# Designing a minibinder against a Thermosporothrix TIR domain-containing protein

The target is a TIR domain-containing protein from Thermosporothrix.

Target sequence: MTKTATKGIPISCYFASVDQPLHDELKKHMSALQLLGVIDSWNEYRIDTGACWRQAIYQCYESPCIILLLLSADFLAMDYLQYGRLPEVLGKQDTRHVTKACVIPVLLRPIVWEEVANGYALLPENKQPVIDWPDRDHAFVAIVRSIKAVASALLMEQWQEESQSLLEKKQFKVIFPRFGRVGKFRMG

Starting binder, 66 residues: DEARELFDEFSKMSFEEREKAIEEYAKENGSEEVLFIIQALNLFLITSDNDDEALRRFEEFIKKLQ

Predicted structure:
Amino acid sequence: MTKTATKGIPISCYFASVDQPLHDELKKHMSALQLLGVIDSWNEYRIDTGACWRQAIYQCYESPCIILLLLSADFLAMDYLQYGRLPEVLGKQDTRHVTKACVIPVLLRPIVWEEVANGYALLPENKQPVIDWPDRDHAFVAIVRSIKAVASALLMEQWQEESQSLLEKKQFKVIFPRFGRVGKFRMG
Amino acid sequence: DEARELFDEFSKMSFEEREKAIEEYAKENGSEEVLFIIQALNLFLITSDNDDEALRRFEEFIKKLQ
Repeated sequence: MTKTATKGIPISCYFASVDQPLHDELKKHMSALQLLGVIDSWNEYRIDTGACWRQAIYQCYESPCIILLLLSADFLAMDYLQYGRLPEVLGKQDTRHVTKACVIPVLLRPIVWEEVANGYALLPENKQPVIDWPDRDHAFVAIVRSIKAVASALLMEQWQEESQSLLEKKQFKVIFPRFGRVGKFRMG
Repeated sequence: DEARELFDEFSKMSFEEREKAIEEYAKENGSEEVLFIIQALNLFLITSDNDDEALRRFEEFIKKLQ
């Protein structure tokens, strides 16, 4: 049983292949979150090869996941071609009551985002595309901090759900472990 | 004070070290109460911006359980 294992949030990142360089910069900034345990994995999907982020939403049932959409005109053009219609407003409805996926759109390059991402927690929070920042490193730092906040909230929610029966015991006794010099736990 | 001592020991560890220690404790048929406390501390260390915030959250958590 892996009931004691704590796993960070898996991330599935969707982007147009032309945006691979900007994706790679973001991925480098995200690496610290994996080392800290906030993020479990980083999976990249290029939408011009047929990957469908809408279908991935329905595959996230038992544990929360984050789906990043790296928005650009190329992304929207490919998403339209896959759907055969204008891009839907991404933020009209949260899919959380059907799945545990959390969709986060990220503005890499300028688009008319008000029509496609209104209602989502669009990143960066100031709504400036990454390439329009004076320094892209600062844009990615801001994005990473926002993603960490979302992932942390999801981890807390998952822990609370898994811990509910124990927390309902009002006579819960706080007991601390004993530690040795090497930091290995001992039973108290 | 026991909470502070536990925090100090845990915060010295990397994420992987903490996960391994928790797994080892659980395998030794450790206390469900202790396991819950160390899992909570691990989560606060993961989800906080810095150690000071993690400590504050952990101490508040312990206080509410007592």

Every structure and every effect described here comes from computational prediction, not from measurement.

## Around the target's aromatic side chains

Round 1 tries Ala21→Gly/Glu33→Tyr, and predicted affinity is maintained relative to the starting design. In the binder's helix 3, Tyr33 keeps the glutamate's contacts with target Phe172 and Ile175 and also reaches Leu166. In helix 2, removing the methyl group of Ala21 leaves only a faint contact with target Phe185. A small gain may offset a small loss, and neither substitution is kept.

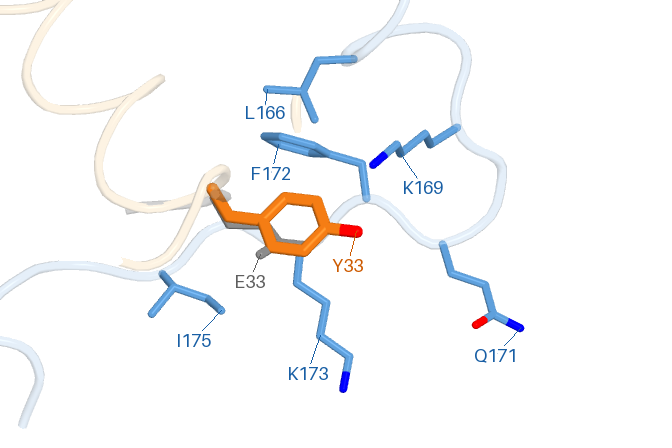
Glu33→Tyr near target Leu166, Phe172 and Ile175, with the old side chain in gray, the new one in orange and target residues in blue. Dashes in these pictures mark polar contacts in a single prediction; some don't hold up in repeat predictions, and the text doesn't count them.

In round 2, Ala40→Val/Leu43→Lys is predicted to reduce affinity compared with the best design so far. Leu43, in binder helix 3, lies against target Leu155, Met156 and Trp159, whereas lysine holds only Trp159. Val40 also loses the alanine's contact with that tryptophan. A charge probably suits this greasy patch poorly, though the bulkier valine may share the blame.

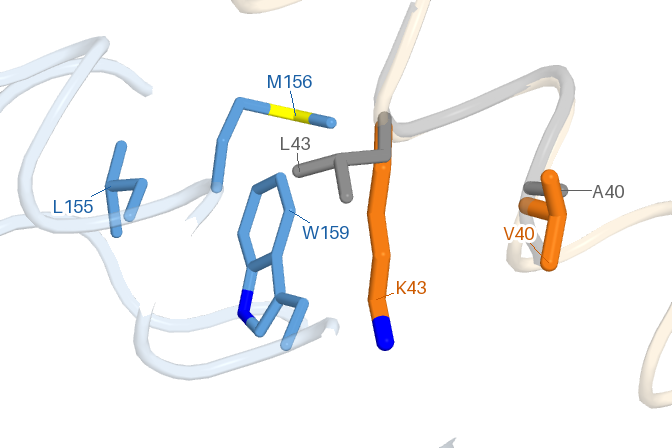
Leu43→Lys and Ala40→Val beside target Leu155, Met156 and Trp159.

Once Leu6→His/Glu32→Asn is introduced in round 3, the modelled interaction weakens. Leu6, in binder helix 1, spans target Phe176, Pro177 and Phe179, but the more polar histidine retains only Phe176. Binder Phe10 also lets go of target Phe185, and Asn32 only grazes target Leu166. Thinner hydrophobic coverage by helix 1 is a plausible cause.

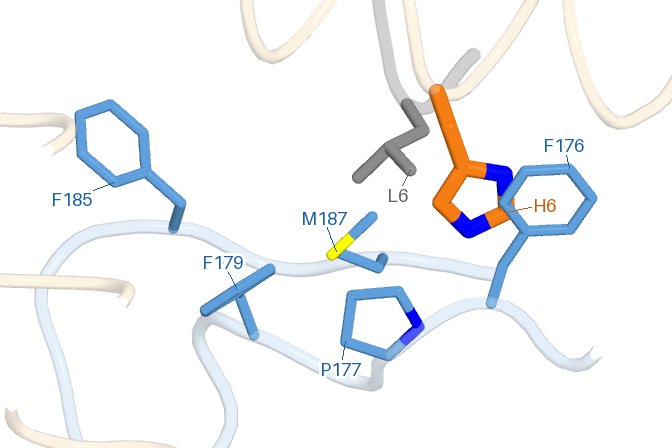
Leu6→His with target Phe176, Pro177 and Phe179.

Round 4, Phe15→His/Val34→Ile, brings no predicted change from the best design so far. In binder helix 2, His15 rests on target Leu36 and Gly37 just as phenylalanine does, suggesting that a smaller, more polar ring is acceptable there. Ile34 loosens the valine's hold on target Ile175 and loses Pro177, with little apparent cost. The pair is left behind.

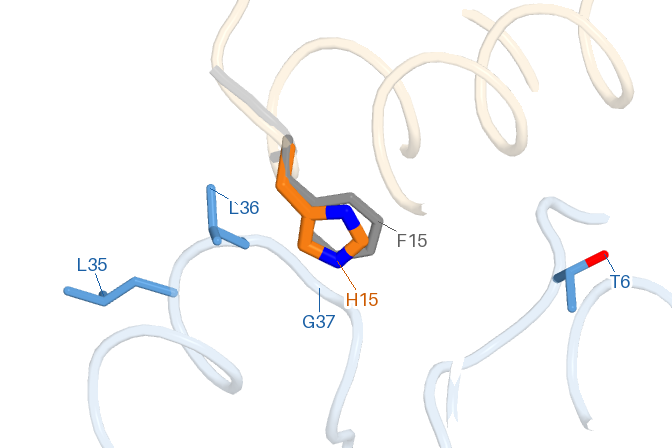
Phe15→His next to target Thr6, Leu36 and Gly37.

Introduced in round 5, Phe10→Trp/Leu35→Lys gives a lower predicted affinity. Binder Phe10 sits against target Phe179 and Phe185, while tryptophan merely brushes Phe179. Binder Ala21 and Tyr25 also lose target Phe185 and Met187, respectively, so the larger ring may fit badly. Binder position 35 has no lasting target contact either way, but a lysine there could disturb the binder's own fold.

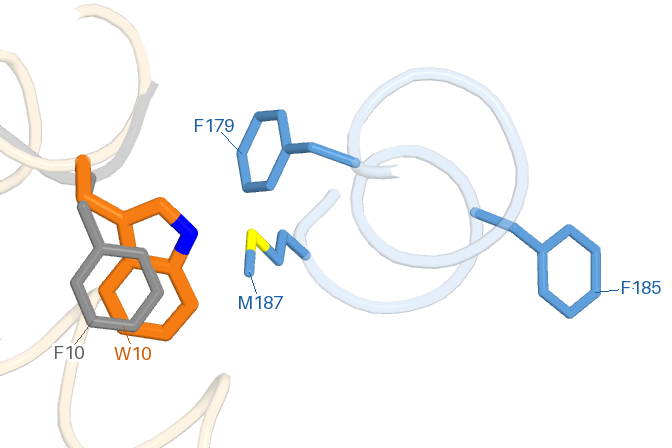
Phe10→Trp among target Phe179, Phe185 and Met187.

## Target Lys148 and the N-terminal loop

With Asp49→Met/Arg57→Leu in round 6, computed affinity holds steady. Methionine gives up the salt bridge from the binder's loop residue Asp49 to target Lys148, and the neighbouring Ser48 loses its backbone hydrogen bond to that lysine. Leu57 drops the arginine's marginal contact with target Met156. New contacts elsewhere, including a salt bridge from binder Glu32 to target Lys169, may compensate. The starting design stays in place.

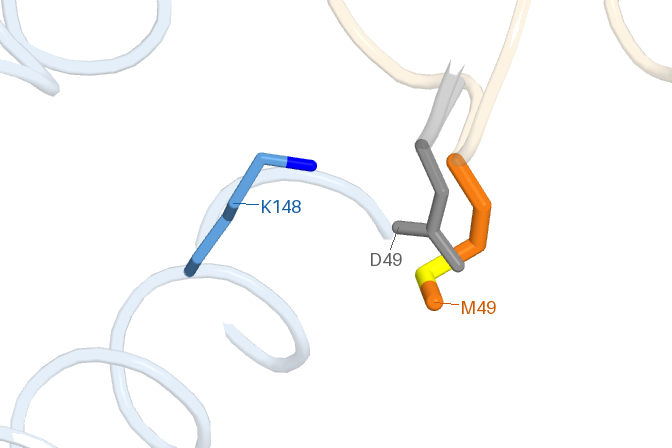
Asp49→Met beside target Lys148.

Round 7's Arg18→Asn/Ser48→Lys is expected to reduce affinity. Binder Lys48 keeps the backbone hydrogen bond to target Lys148, and Asn18 sheds only a faint contact with target Leu36, so the local changes explain little. The losses appear farther away: binder Leu6 and Ile37 release target Phe176, and binder Ile62 releases target Val174.

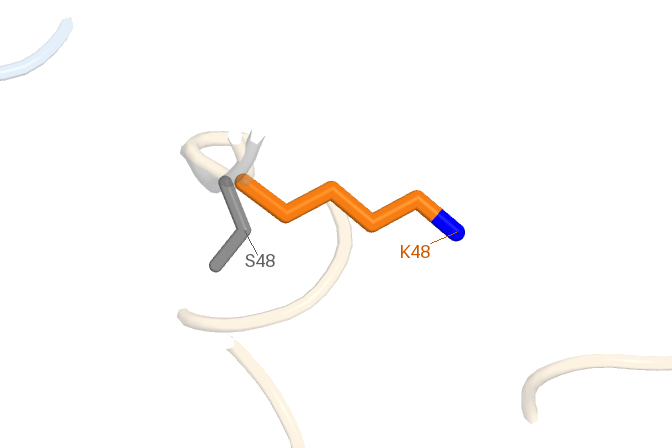
Ser48→Lys, with no target residue close enough to be drawn.

After Glu19→Arg/Leu35→Pro in round 8, the predicted interaction weakens. Glu19, in binder helix 2, touches target Thr6 and hydrogen-bonds to its backbone, and arginine does neither. Binder position 35 still makes no consistent contact, but proline lacks the backbone NH that a helix needs and may distort helix 3. Either substitution could be responsible.

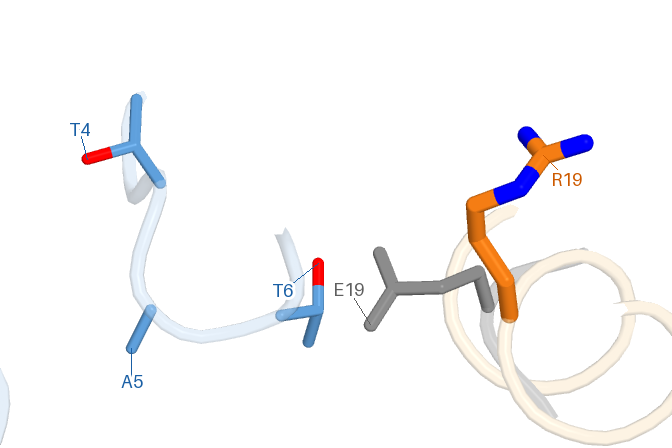
Glu19→Arg near target Thr4, Ala5 and Thr6.

Round 9, Phe15→Tyr/Thr47→Val, is a predicted improvement on the best design so far. Binder Tyr15 keeps the ring against target Leu36 and Gly37 and adds a hydrogen bond to the backbone of target Thr6, presumably through its hydroxyl. In helix 3, Val47 replaces threonine's hydroxyl with a methyl group and adds target Met156 to its contacts with Ser152 and Leu155.

Both changes make chemical sense, offering a polar group to an available backbone and a nonpolar one to a hydrophobic patch. Their separate effects are unknown, and both are carried forward.

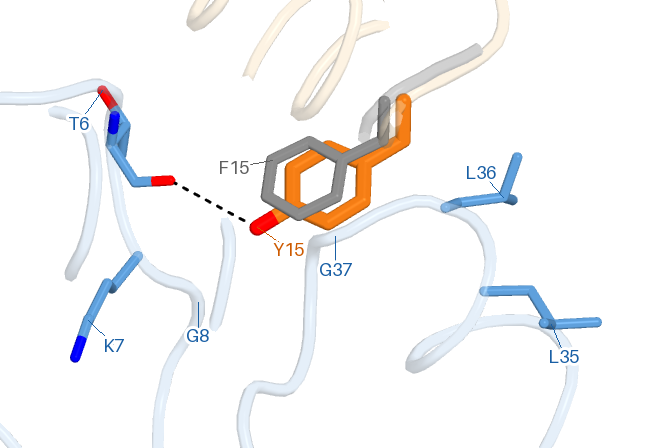
Phe15→Tyr with target Thr6, Leu36 and Gly37.

## Contacts with target Phe185 and Gly37

Round 10 introduces Phe10→Val/Phe58→Gly, and predicted affinity is compromised. Binder Val10 still meets target Phe185, as Phe10 does in the current design, and Gly58 gives up only a glancing contact with target Phe176. Binder Val34 loses target Ile175, but the contacts explain little. Removing two large rings and putting a flexible glycine in helix 4 may undermine the binder's core.

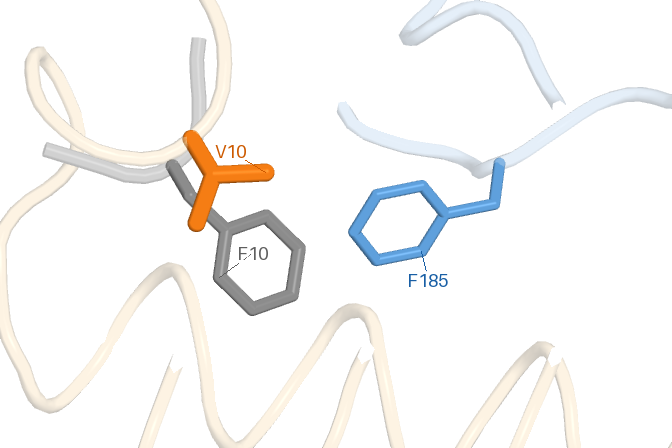
Phe10→Val against target Phe185.

Following Tyr15→Lys/Ile38→Met in round 11, modelled affinity is about the same, although the binder shifts on the target. Binder Lys15 keeps a hydrogen bond to the backbone of target Thr6 and contact with Gly37, but loses Leu36. Met38 trades target Pro177 and Phe185 for Val182.

Binder Phe10 and Ala21 also leave Phe185, while binder Ile22 and Glu23 pick up target Thr4. The tie may reflect a different fit more than interchangeable side chains, and neither substitution is adopted.

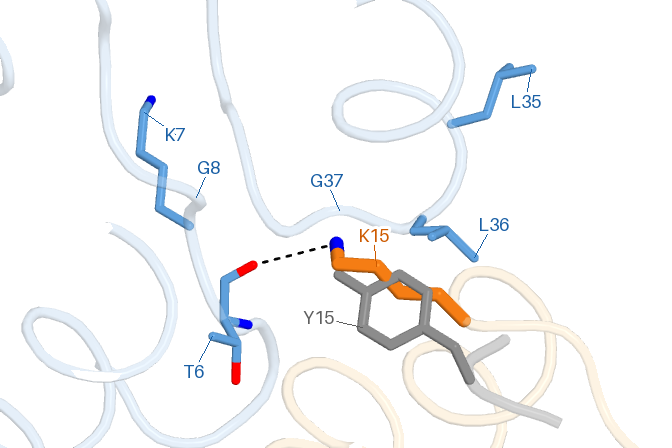
Tyr15→Lys near target Thr6, Leu36 and Gly37.

## From target Trp159 to the C-terminal strands

In round 12, Val34→Ile/Phe36→Leu is predicted to preserve affinity. Leu36, in binder helix 3, reaches the same target residues as the phenylalanine: Trp159, Ser163, Leu166, Leu167 and Phe172. An aromatic ring therefore seems unnecessary here. Binder Ile34 keeps target Pro177 but loses Ile175. The round 9 design remains the reference.

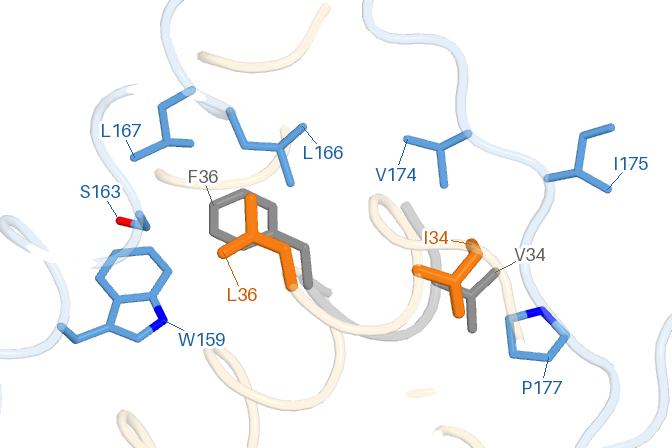
Phe36→Leu and Val34→Ile with target Trp159, Leu166, Leu167, Ile175 and Pro177.

When round 13 brings in Glu9→Met/Gly30→Met, the computed interaction is essentially unaltered. Met9, in binder helix 1, stays on target Phe179 and extends to Met187. In a binder loop, Met30 loses the glycine's faint contact with Met187. The added hydrophobic surface brings no evident benefit, so the pair is set aside.

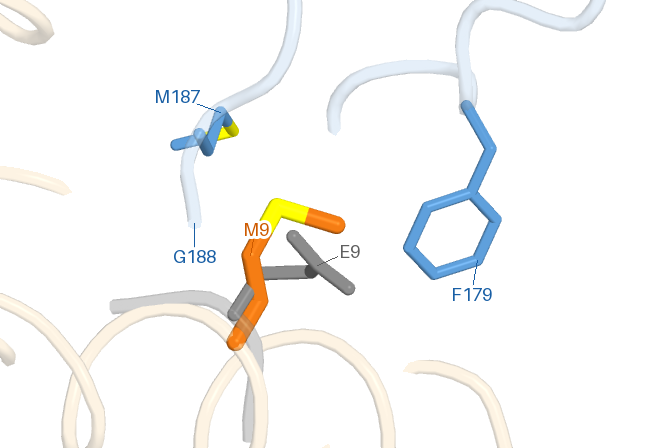
Glu9→Met beside target Phe179 and Met187.

Round 14, Phe36→Ala/Ile46→Val, comes out ahead of the best design so far in predicted affinity. Binder Ala36 keeps only target Phe172 from the ring's broad footprint. Meanwhile, in helix 4, binder Phe61 gains target Leu167 and Ile62 regains target Val174. Binder Val46 adds target Gly37 to the isoleucine's contact with Val38.

Smaller side chains may let the helices settle more closely. However, the Phe61 contact also appears in the round 12 tie, so it is unlikely to be the whole explanation. Neither substitution can be credited alone, and both are carried forward.

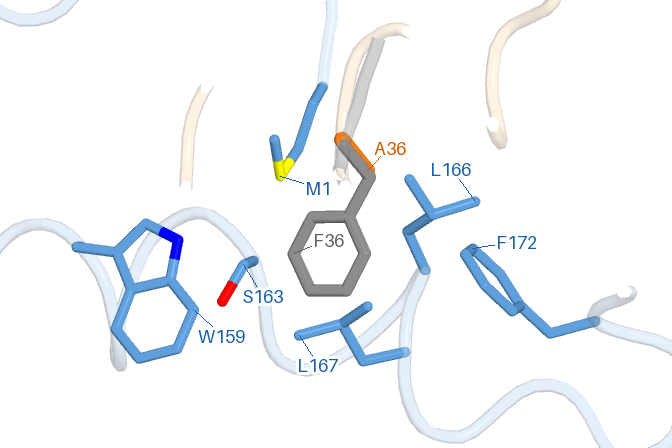
Phe36→Ala with target Trp159, Leu166, Leu167 and Phe172.

With Met13→Ile/Val34→Ile in round 15, expected affinity is conserved. Ile13, in a binder loop, reaches target Phe179 where methionine has no lasting contact, while binder Leu6 loses that ring. Binder Ile34 adds target Met187 to Ile175 and Pro177. Isoleucine at position 34 has now tied alongside several different partners, which suggests it is tolerated without helping. Neither substitution is kept.

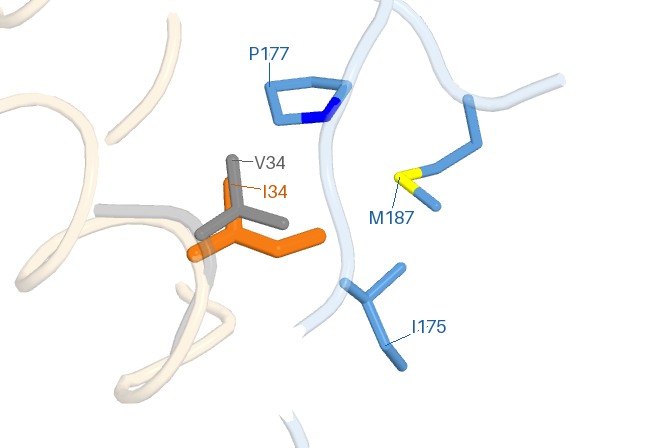
Val34→Ile among target Ile175, Pro177 and Met187.

## Target Thr4 and Leu167

Round 16 tries Gln39→Asn/Lys64→Phe, and predicted affinity is maintained. Gln39, in binder helix 3, hydrogen-bonds to the backbone of target Thr4, whereas the shorter asparagine only skims Thr4, Ala5 and Thr6. Binder Phe64 makes a slight new contact with target Leu167 as binder Leu65 loses its own. The hydrogen bond appears dispensable in this combination, and the pair is not adopted.

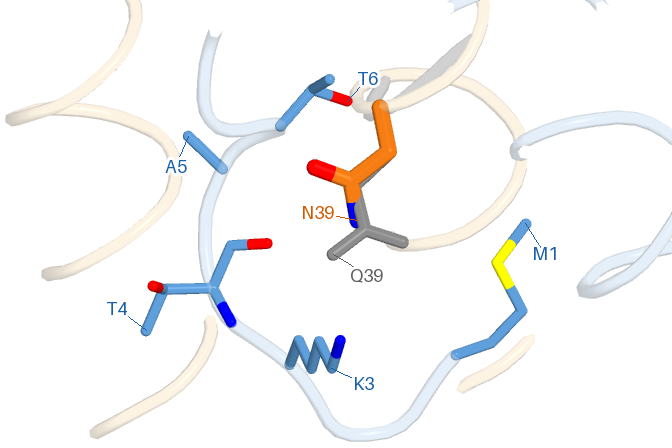
Gln39→Asn near target Thr4, Ala5 and Thr6.

## What this target wants from a binder

The best design overall comes from round 14 and carries Phe15→Tyr/Phe36→Ala/Ile46→Val/Thr47→Val. Its predicted binding is far better than that of the starting design, and its interface is modelled with confidence.

Final sequence: DEARELFDEFSKMSYEEREKAIEEYAKENGSEEVLAIIQALNLFLVVSDNDDEALRRFEEFIKKLQ

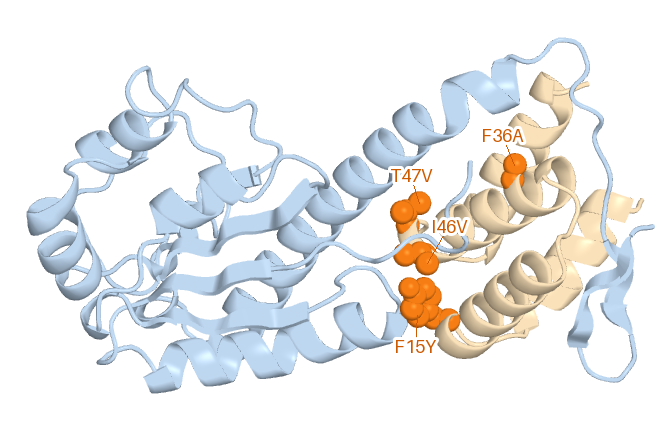
The final complex, with the target in pale blue, the binder in pale orange and the side chains that differ from the start as orange spheres.

The predictions favor a largely hydrophobic interface centred on binder helix 3. Binder Ala40, Leu43, Phe44 and Val47 cover the target helix bearing Leu155, Met156 and Trp159. Binder Leu6, Phe10, Val34, Ile37 and Ile38 meet the target's stretch from Phe172 to Phe185, while binder Phe61, Ile62 and Leu65 add nonpolar contacts around target Leu167 and Val174. Bulk is not always rewarded: the favored design pairs alanine at binder position 36 with valine at 46.

At binder position 15, the predictions favor tyrosine, introduced together with Val47, which can both lie on target Leu36 and hydrogen-bond to the Thr6 backbone. Histidine and lysine also seem tolerated in their respective combinations. Other polar contacts look more negotiable, since variants lacking the bond from binder Asp49 to target Lys148, or from binder Gln39 to target Thr4, hold their predicted affinity.

The predictions disfavor variants with polar or charged side chains at binder positions 6 and 43, tryptophan or valine at 10, lysine or proline at 35, or glycine at 58. Those with Arg18→Asn/Ser48→Lys or Glu19→Arg also fall back. Each of these setbacks involves paired substitutions, so the warnings about individual positions remain inferences.